# Mutating a minibinder against ATP synthase subunit delta-like

The target is ATP synthase subunit delta-like, possibly one domain of it.

Target sequence: MSEMSQVAQPYAKAAFEFACSRNALSLWQNLLQSASQISNDTQMRMLLSHPLTAQYGSQLLQELCQPKGNPYTNNFLQLLARNQRLNALPEIYQQFIQLQQTQAKQETVEIITARSLTTQQEHQLNHALAKRLNRQVTLHIQVDPKLLAGLIIHIGDWMLDRSIRG

Starting binder sequence: DEEEFLRSILSVFRRLNRKAKTSEARKFVRRFFKRFFSELEIEVLREARKKGGADSSKVKQLLKILKELMKEIDAFEDQ

In silico complex, binder last:
């Protein structure tokens, strides 16, 4: 892991978790994309870290990337500037996008079964569902004594019923 | 080479000034780059005094370039 990648990691994680908690992923993605494009220029990287101009770097990025302003993204840019990390913005953006892609590939599946599953059966079901859904899957399994056999699978609003009721 | 470097900074100014979507953003871009050149001019003068003018032809060239670049930024003034 490069030095810049290590520096960027806590900022990308913090930005991503905050954006998720505020349902603001699109806003944060747009800010980080724009700021990354500006800060990725060789001369601009020097200016954002230079003692003569570094103090104005967060405001420059705010004005260019979010003219209307948002207090949370402005505070994030100010935090980066205070810690001399504005030059990490390209890597922060890349890691933010990676986190977004990883989260989008997760699914929670509820399983209602007639009998408890063995650990091997749970693993096999997890693997089959993950492959079929092209996502990582978390199983929530419960036993319903009203079922005589089989199982019921809930994925979001979708349901597959392969059970026999008594 | 210092002149090529300084002119590359002006090139960045032009690009960001064109990218700016509001008059306020353009004013801040101009202020940002003028401040850089103006503070660099002060540092060049301080270094020249430290060396006693032994490098005076290079110092004169740098100061001339810095003044030209600041004038070019002023020409972009959004009135």
């Amino acid at each position: 892991m490069s030095e810049m990648s290590q520096v960027a990691q806590p900022y990308a994680k913090a930005a991503f978790e905050f954006a998720c908690s505020r349902n603001a992923l699109s806003l944060w993605q747009n800010l980080l994309q724009s700021a990354s494009q500006i800060s990725n220029d060789t001369q601009m990287r020097m200016l954002l870290s230079h003692p003569l101009t570094a103090q104005y770097g967060s405001q420059l990025l705010q004005e260019l990337c979010q003219p209307k302003g948002n207090p949370y993204t402005n505070n994030f840019l100010q935090l980066l500037a205070r810690n001399q990390r504005l030059n990490a913005l390209p890597e922060i953006y890349q890691q933010f996008i990676q986190l977004q892609q990883t989260q989008a590939k997760q699914e929670t599946v509820e399983i209602i079964t007639a009998r408890s599953l063995t650990t091997q059966q749970e693993h096999q079901l997890n693997h089959a569902l993950a492959k079929r859904l092209n996502r990582q899957v978390t199983l929530h399994i419960q036993v319903d004594p009203k079922l005589l056999a089989g199982l019921i699978i809930h994925i979001g609003d979708w349901m597959l019923d392969r059970s026999i009721r008594g | 080479d210092e002149e090529e470097f300084l002119r590359s900074i002006l090139s960045v100014f032009r690009r960001l000034n064109r990218k700016a979507k509001t008059s306020e953003a353009r004013k801040f871009v101009r202020r940002f780059f003028k401040r850089f050149f103006s503070e660099l001019e002060i540092e060049v003068l301080r270094e020249a005094r430290k060396k006693g003018g032994a490098d005076s032809s290079k110092v004169k060239q740098l100061l001339k370039i810095l003044k030209e670049l600041m004038k070019e930024i002023d020409a972009f003034e959004d009135q």

All structures and changes in binding described here come from computation, and none is confirmed by experiment.

## Arg15Lys, Val29Ile, Phe32Tyr

Problem: What do Arg15Lys in binder helix 1 and Val29Ile and Phe32Tyr in helix 2 do?

Solution: Predicted binding is weaker, so the starting design remains the incumbent. Lys15 keeps the charge but loses arginine's salt bridge to target Asp41. Ile29 still meets target Leu64, while Tyr32 trades packing against target Leu47 for a hydrogen bond to its backbone. Either the lost bridge or a hydroxyl in a largely nonpolar patch could be responsible.

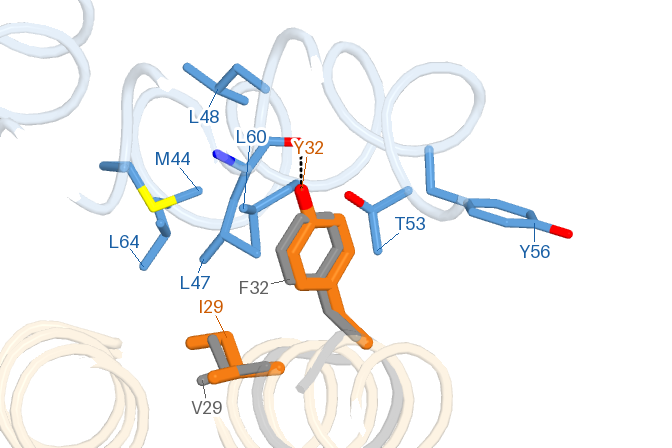
Phe32Tyr and Val29Ile near target Leu47, Leu60 and Leu64, with old side chains gray, new ones orange and target residues blue. The close-ups each come from a single predicted structure, whose polar contacts are dashed; only those that persist from model to model count as bonds in the text.

## Phe5Ile, Ser8Ala, Phe33Gln

Problem: How does the binder fare with Phe5Ile and Ser8Ala in helix 1 and Phe33Gln in helix 2?

Solution: The mutant is predicted to impair binding severely and has no reliable placement. In the incumbent, Phe5 rests on target Met46, Ser8 hydrogen-bonds to target Gln43, and Phe33 covers target Leu47. Losing both rings and the hydroxyl probably weakens several footholds at once.

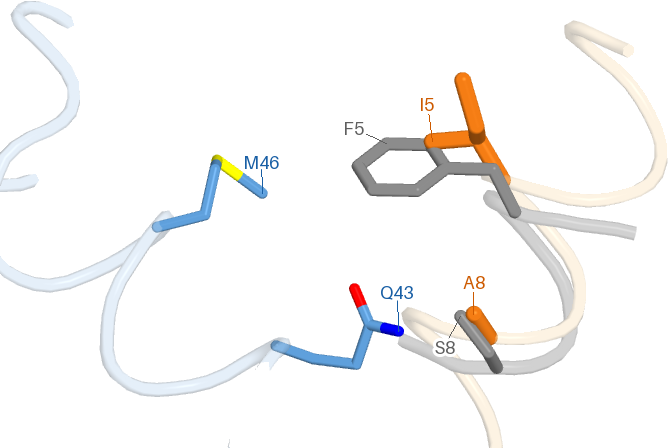
Phe5Ile and Ser8Ala laid onto the incumbent's pose, beside target Gln43 and Met46.

## Ile9Val, Val12Ile

Problem: What follows from Ile9Val and Val12Ile, a turn apart in helix 1?

Solution: The pair is computed to be highly unfavorable, leaving the binding mode uncertain. Both original residues lie against target Gln43, and Ile9 also reaches target Leu47. The chemistry hardly changes, so shape may matter: Val9 could fall short, or the bulkier Ile12 could crowd its neighbors.

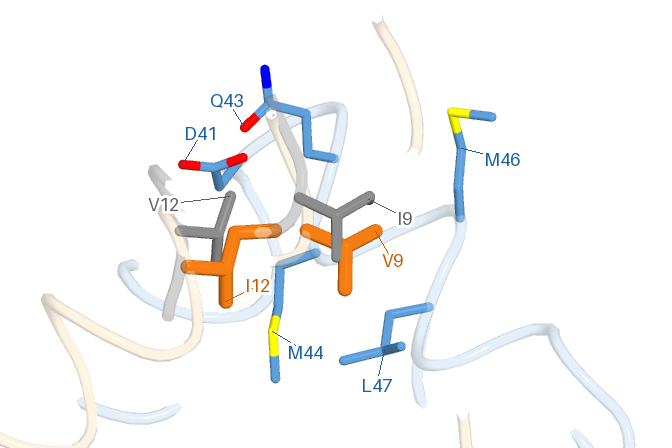
Val12Ile and Ile9Val with target Gln43, Met44 and Leu47.

## Ser8Leu, Arg15Ala, Phe32Tyr

Problem: How do Ser8Leu and Arg15Ala in helix 1 combine with Phe32Tyr in helix 2?

Solution: Predicted binding is much weaker, and no dependable complex emerges. Leucine cannot make serine's hydrogen bond to target Gln43, nor alanine the salt bridge to target Asp41. These losses may compound any cost of Tyr32.

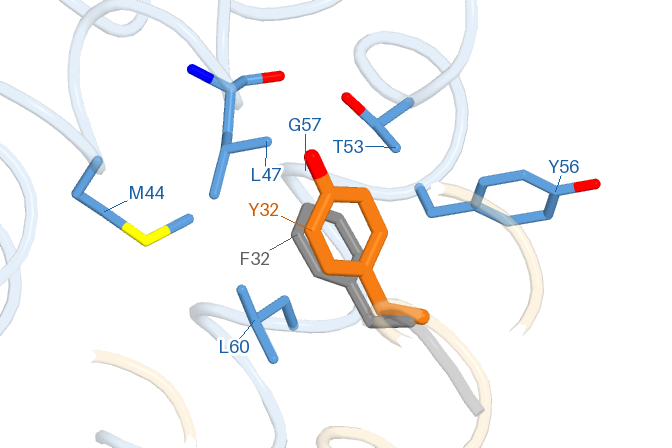
Phe32Tyr laid onto the incumbent's pose, among target Met44, Leu47, Tyr56 and Leu60.

## Arg15Leu, Phe28Tyr, Phe33Ala

Problem: What is the effect of Arg15Leu in helix 1 with Phe28Tyr and Phe33Ala in helix 2?

Solution: They are predicted to destabilize the complex greatly, and its arrangement is unresolved. Leu15 has no charge for target Asp41, and Ala33 lacks the ring that covered target Leu47. Tyr28 adds a hydroxyl to a ring that lay along target Gln59, Leu60 and Glu63. The individual effects cannot be separated.

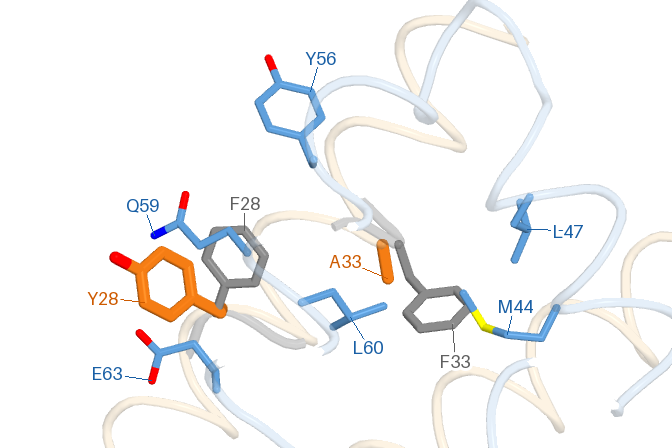
Phe28Tyr and Phe33Ala laid onto the incumbent's pose, near target Leu47, Gln59 and Glu63.

## Asp1Ser, Glu24Arg

Problem: What happens with Asp1Ser at the binder's N-terminus and Glu24Arg in helix 2?

Solution: Predicted binding is stronger, and this mutant becomes the incumbent. Glu24 only grazed target Glu63, a like charge, whereas Arg24 lies against it and forms a salt bridge. Position 1 has no lasting target contact either way, so the charge reversal is the likelier cause.

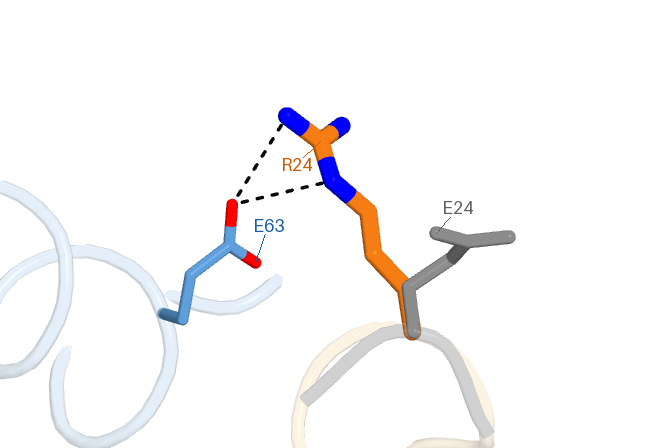
Glu24Arg beside target Glu63.

## Arg26Lys, Phe32Ile

Problem: How does helix 2 respond to Arg26Lys and Phe32Ile?

Solution: The mutant is far inferior by the score and cannot be positioned with confidence. Arg26 has no steady partner on the target, but Phe32 nestles among target Met44, Leu47, Thr53, Tyr56 and Leu60. A smaller, branched isoleucine probably cannot span that surface.

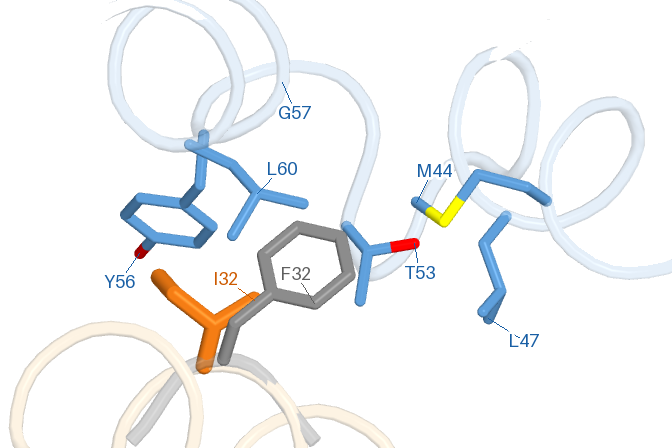
Phe32Ile laid onto the incumbent's pose, with target Met44, Leu47, Thr53, Tyr56 and Leu60.

## Ile9Leu, Val12Glu

Problem: What do Ile9Leu and Val12Glu do in helix 1?

Solution: Predicted binding is essentially unchanged, and the incumbent stays. Leu9 keeps target Gln43 and Leu47 and adds Met46. Glu12 still rests on target Gln43 but brings its negative charge near Asp41. Elsewhere, binder Arg15 gains a hydrogen bond to the backbone of target Ile38, and binder Leu16 gains target Met44 as Phe32 loses it. Gains and costs may cancel.

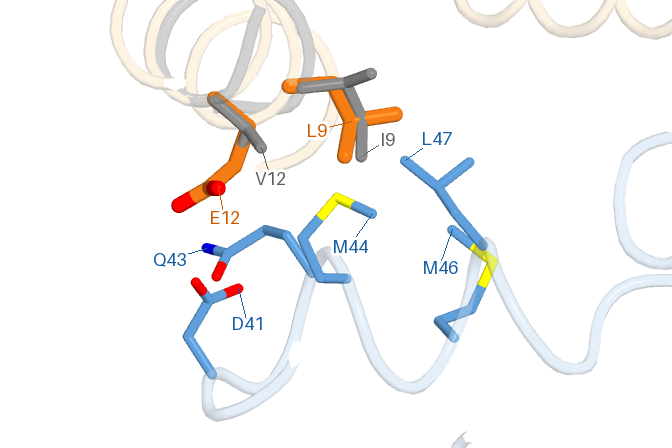
Ile9Leu and Val12Glu with target Asp41, Gln43, Met46 and Leu47.

## Ala25Leu, Phe36Ala, Glu39Ala

Problem: What comes of Ala25Leu, Phe36Ala and Glu39Ala along helix 2?

Solution: The combination is predicted to impair binding heavily, with no trustworthy docking. Ala25 sits against target Glu63, where leucine may not fit. The other mutations trim side chains that met the target: Phe36 at Leu47, His50 and Thr53, and Glu39 at Leu52. Crowding, lost packing or both could contribute.

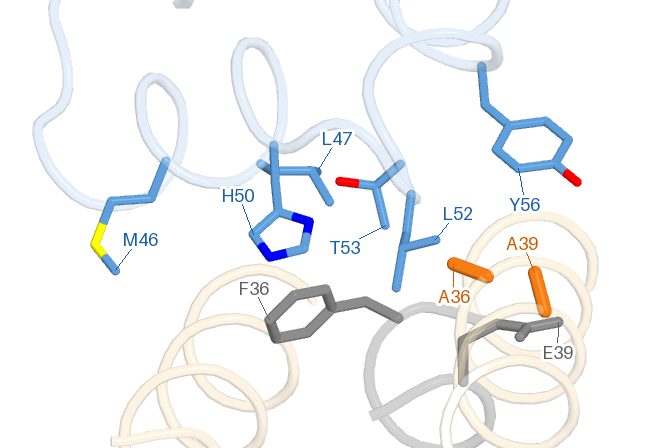
Phe36Ala and Glu39Ala near target Leu47, His50, Leu52 and Thr53.

## Phe28Tyr, Glu39Ala, Leu40Ile

Problem: How does the binder fare with Phe28Tyr, Glu39Ala and Leu40Ile in helix 2?

Solution: This set is computed to be favorable and is carried forward. Tyr28 leaves target Leu60 but keeps Gln59 and Glu63, polar neighbors that may suit its hydroxyl. Ala39 retains target Leu52 without placing a charge beside it, while Ile40 gives up a marginal contact there.

Binder Val12 and Leu16 now reach target Met44, and binder Val29 takes up target Leu60, although binder Arg35 loses its hydrogen bond to target Tyr56. Better nonpolar packing overall may explain the gain.

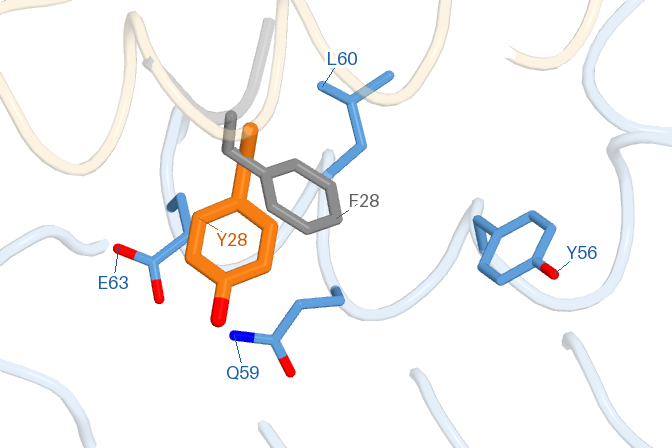
Phe28Tyr with target Tyr56, Gln59, Leu60 and Glu63.

## Phe32Ile, Arg35Gly

Problem: What results from Phe32Ile and Arg35Gly in helix 2?

Solution: Predicted binding is far weaker, and the binder finds no convincing position. Phe32 and Arg35 both lean on target Tyr56, so shrinking them may uncover that ring. Glycine also tends to loosen helices.

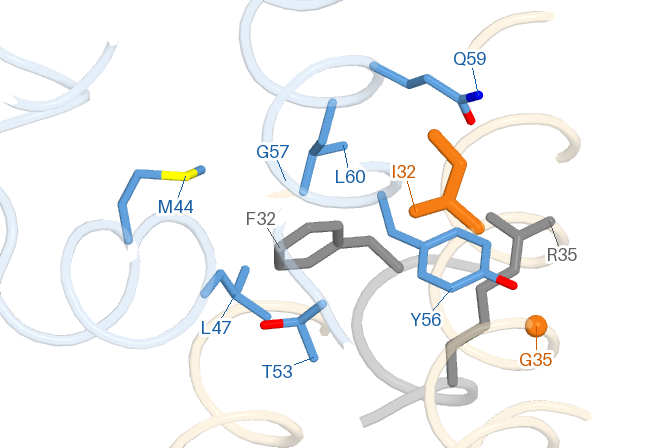
Phe32Ile and Arg35Gly near target Leu47, Tyr56 and Leu60.

## Phe5Met, Arg24His

Problem: What is the effect of Phe5Met in helix 1 and Arg24His in helix 2?

Solution: The pair is predicted to destabilize the complex and is not kept. Met5 loses the ring's contact with target Met46 and merely brushes Gln43. His24, shorter than arginine and mostly neutral, offers target Glu63 a hydrogen bond in place of a salt bridge. Either change could account for the decline.

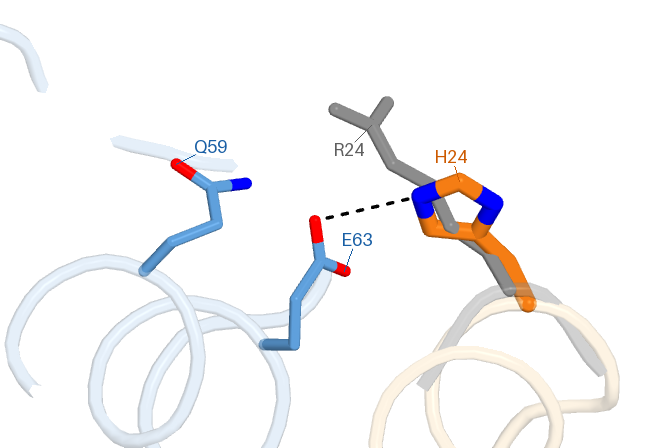
Arg24His beside target Gln59 and Glu63.

## Ser8Val, Val12Ile, Ala48Leu

Problem: How do Ser8Val and Val12Ile in helix 1 combine with Ala48Leu in helix 2?

Solution: They are computed to be very unfavorable, and the binder's placement becomes doubtful. Val8 cannot supply serine's hydrogen bond to target Gln43, and Ile12 enlarges a residue already touching target Gln43 and Met44. Ala48 has no persistent target contact, so the helix 1 mutations are the more obvious suspects.

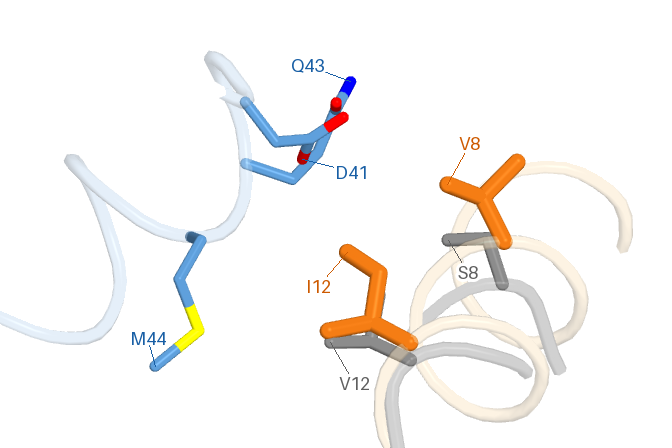
Val12Ile and Ser8Val with target Asp41, Gln43 and Met44.

## Phe32Met, Phe36Met

Problem: What happens with Phe32Met and Phe36Met, a turn apart in helix 2?

Solution: The mutant is inferior to the incumbent by the score, and the binder shifts on the target. Met32 keeps target Tyr56 and Leu60 and adds Gln59, but loses Met44, Leu47 and Thr53. Met36 exchanges target Met46 and His50 for Tyr56. Binder Ser11 takes over from Ser8 in hydrogen-bonding to target Gln43. Flexible methionine may fix the binder's position less well than a ring.

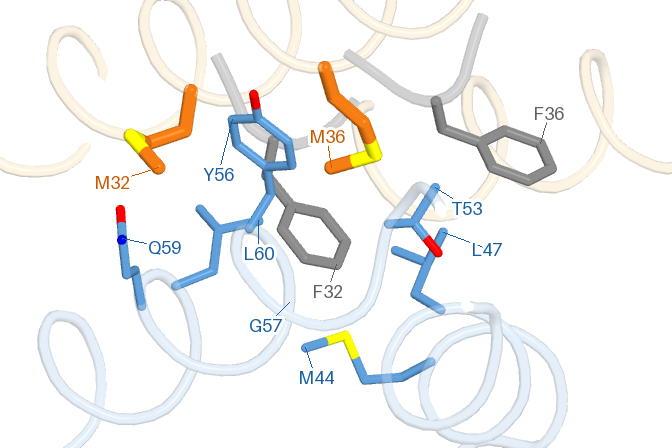
Phe32Met and Phe36Met among target Leu47, Thr53, Tyr56 and Leu60.

## Ser11Asn, Phe36Ala, Glu43Asp

Problem: What do Ser11Asn in helix 1 and Phe36Ala and Glu43Asp in helix 2 do?

Solution: They are predicted to improve binding, giving a new incumbent. Ala36 retains only target Leu47, while binder Asp43 hydrogen-bonds to target His50, a contact the glutamate lacked. Asn11, like serine, has no steady target partner. Binder Phe33 gains target Met44, and binder Ile42 gains target Leu52.

Removing the ring may let helix 2 settle closer, though no mutation is isolated. Phe36Ala and Glu39Ala now coexist, which points to Ala25Leu, or the different background, in their earlier poor result.

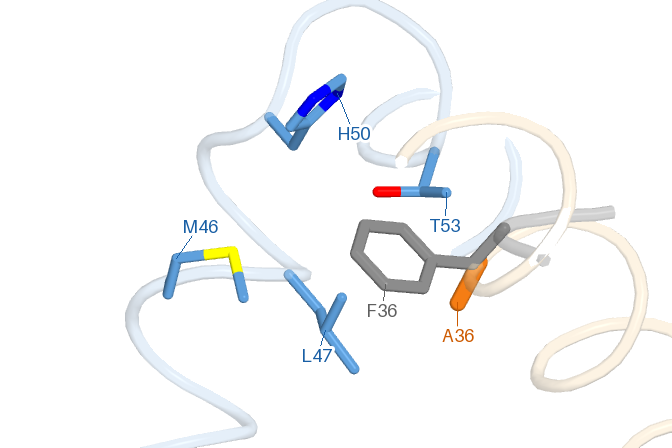
Phe36Ala with target Met46, Leu47, His50 and Thr53.

## Arg15Pro, Ile42Leu

Problem: How does the binder respond to Arg15Pro in helix 1 and Ile42Leu in helix 2?

Solution: Predicted binding is much weaker. Pro15 abandons the salt bridge to target Asp41 and may distort its helix, since proline lacks a backbone amide hydrogen. Leu42 scarcely reaches target Leu52, which isoleucine met firmly, and binder Phe33 loses target Met44.

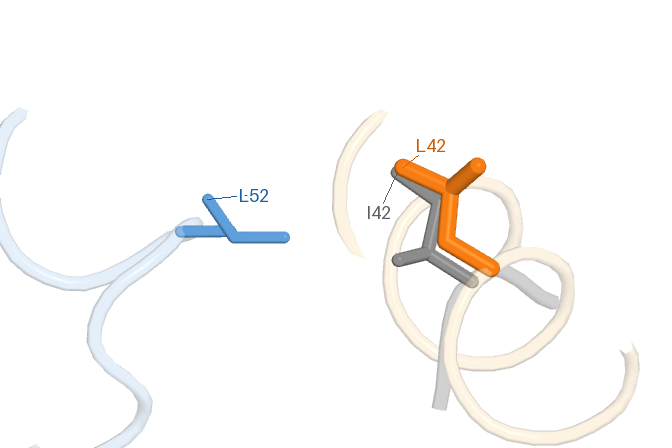
Ile42Leu beside target Leu52.

## Phe32Ile, Arg35Gly with Ala36 present

Problem: What do Phe32Ile and Arg35Gly do in helix 2 of the current incumbent?

Solution: They are again predicted to destabilize the complex severely, leaving no reliable geometry. The new contacts at target His50 and Leu52 apparently cannot compensate for shrinking both side chains at target Tyr56.

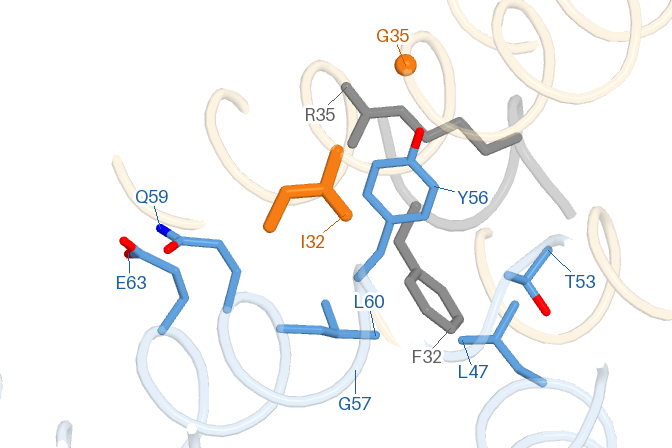
Phe32Ile and Arg35Gly with target Thr53, Tyr56 and Leu60.

## Phe32Ile, Ala54Ile

Problem: What follows from Phe32Ile in helix 2 and Ala54Ile in a binder loop?

Solution: The pair is computed to be strongly unfavorable, and the complex is poorly defined. Ala54 makes no lasting target contact, whereas Phe32 fills the patch between target Leu47 and Leu60. Phe32Ile is never tested alone, but its large predicted losses with different companions implicate the missing ring.

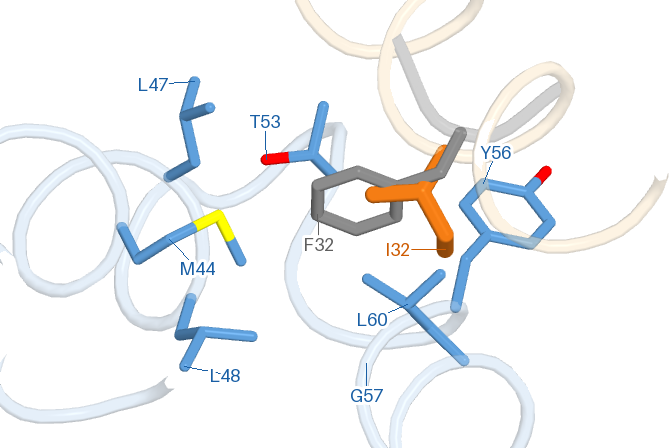
Phe32Ile laid onto the incumbent's pose, among target Met44, Leu47, Tyr56 and Leu60.

## What this target wants from a binder

The best design carries Asp1Ser, Ser11Asn, Glu24Arg, Phe28Tyr, Phe36Ala, Glu39Ala, Leu40Ile and Glu43Asp. Its predicted binding is far stronger than the starting design's, and its interface is modelled with confidence.

Final binder sequence: SEEEFLRSILNVFRRLNRKAKTSRARKYVRRFFKRAFSAIEIDVLREARKKGGADSSKVKQLLKILKELMKEIDAFEDQ

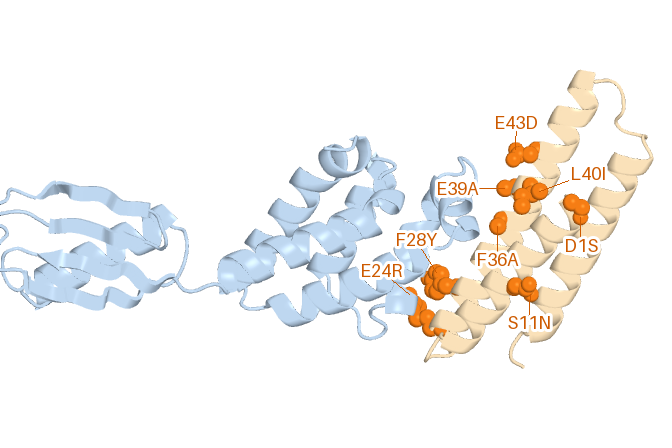
The final complex, with the target pale blue, the binder pale orange and side chains that differ from the start as orange spheres.

The predictions favor a nonpolar center built on binder Phe32, set among target Met44, Leu47, Thr53, Tyr56 and Leu60 and supported by binder Val12, Leu16, Val29 and Phe33. Binder Phe5 covers target Met46, Tyr28 lies along target Gln59 and Glu63, and Ile42 meets target Leu52. Alanine suffices at binder positions 36 and 39.

Around that center they favor matched polar groups: binder Arg15 for target Asp41, Arg24 for target Glu63, Ser8 for target Gln43, and Asp43 for target His50.

They argue against replacing binder Phe5, Ser8, Arg15, Phe32 or Phe33, against isoleucine at position 12, and against helix-breaking proline or glycine at the interface. Because every mutant combines mutations, these preferences for single positions remain inferences.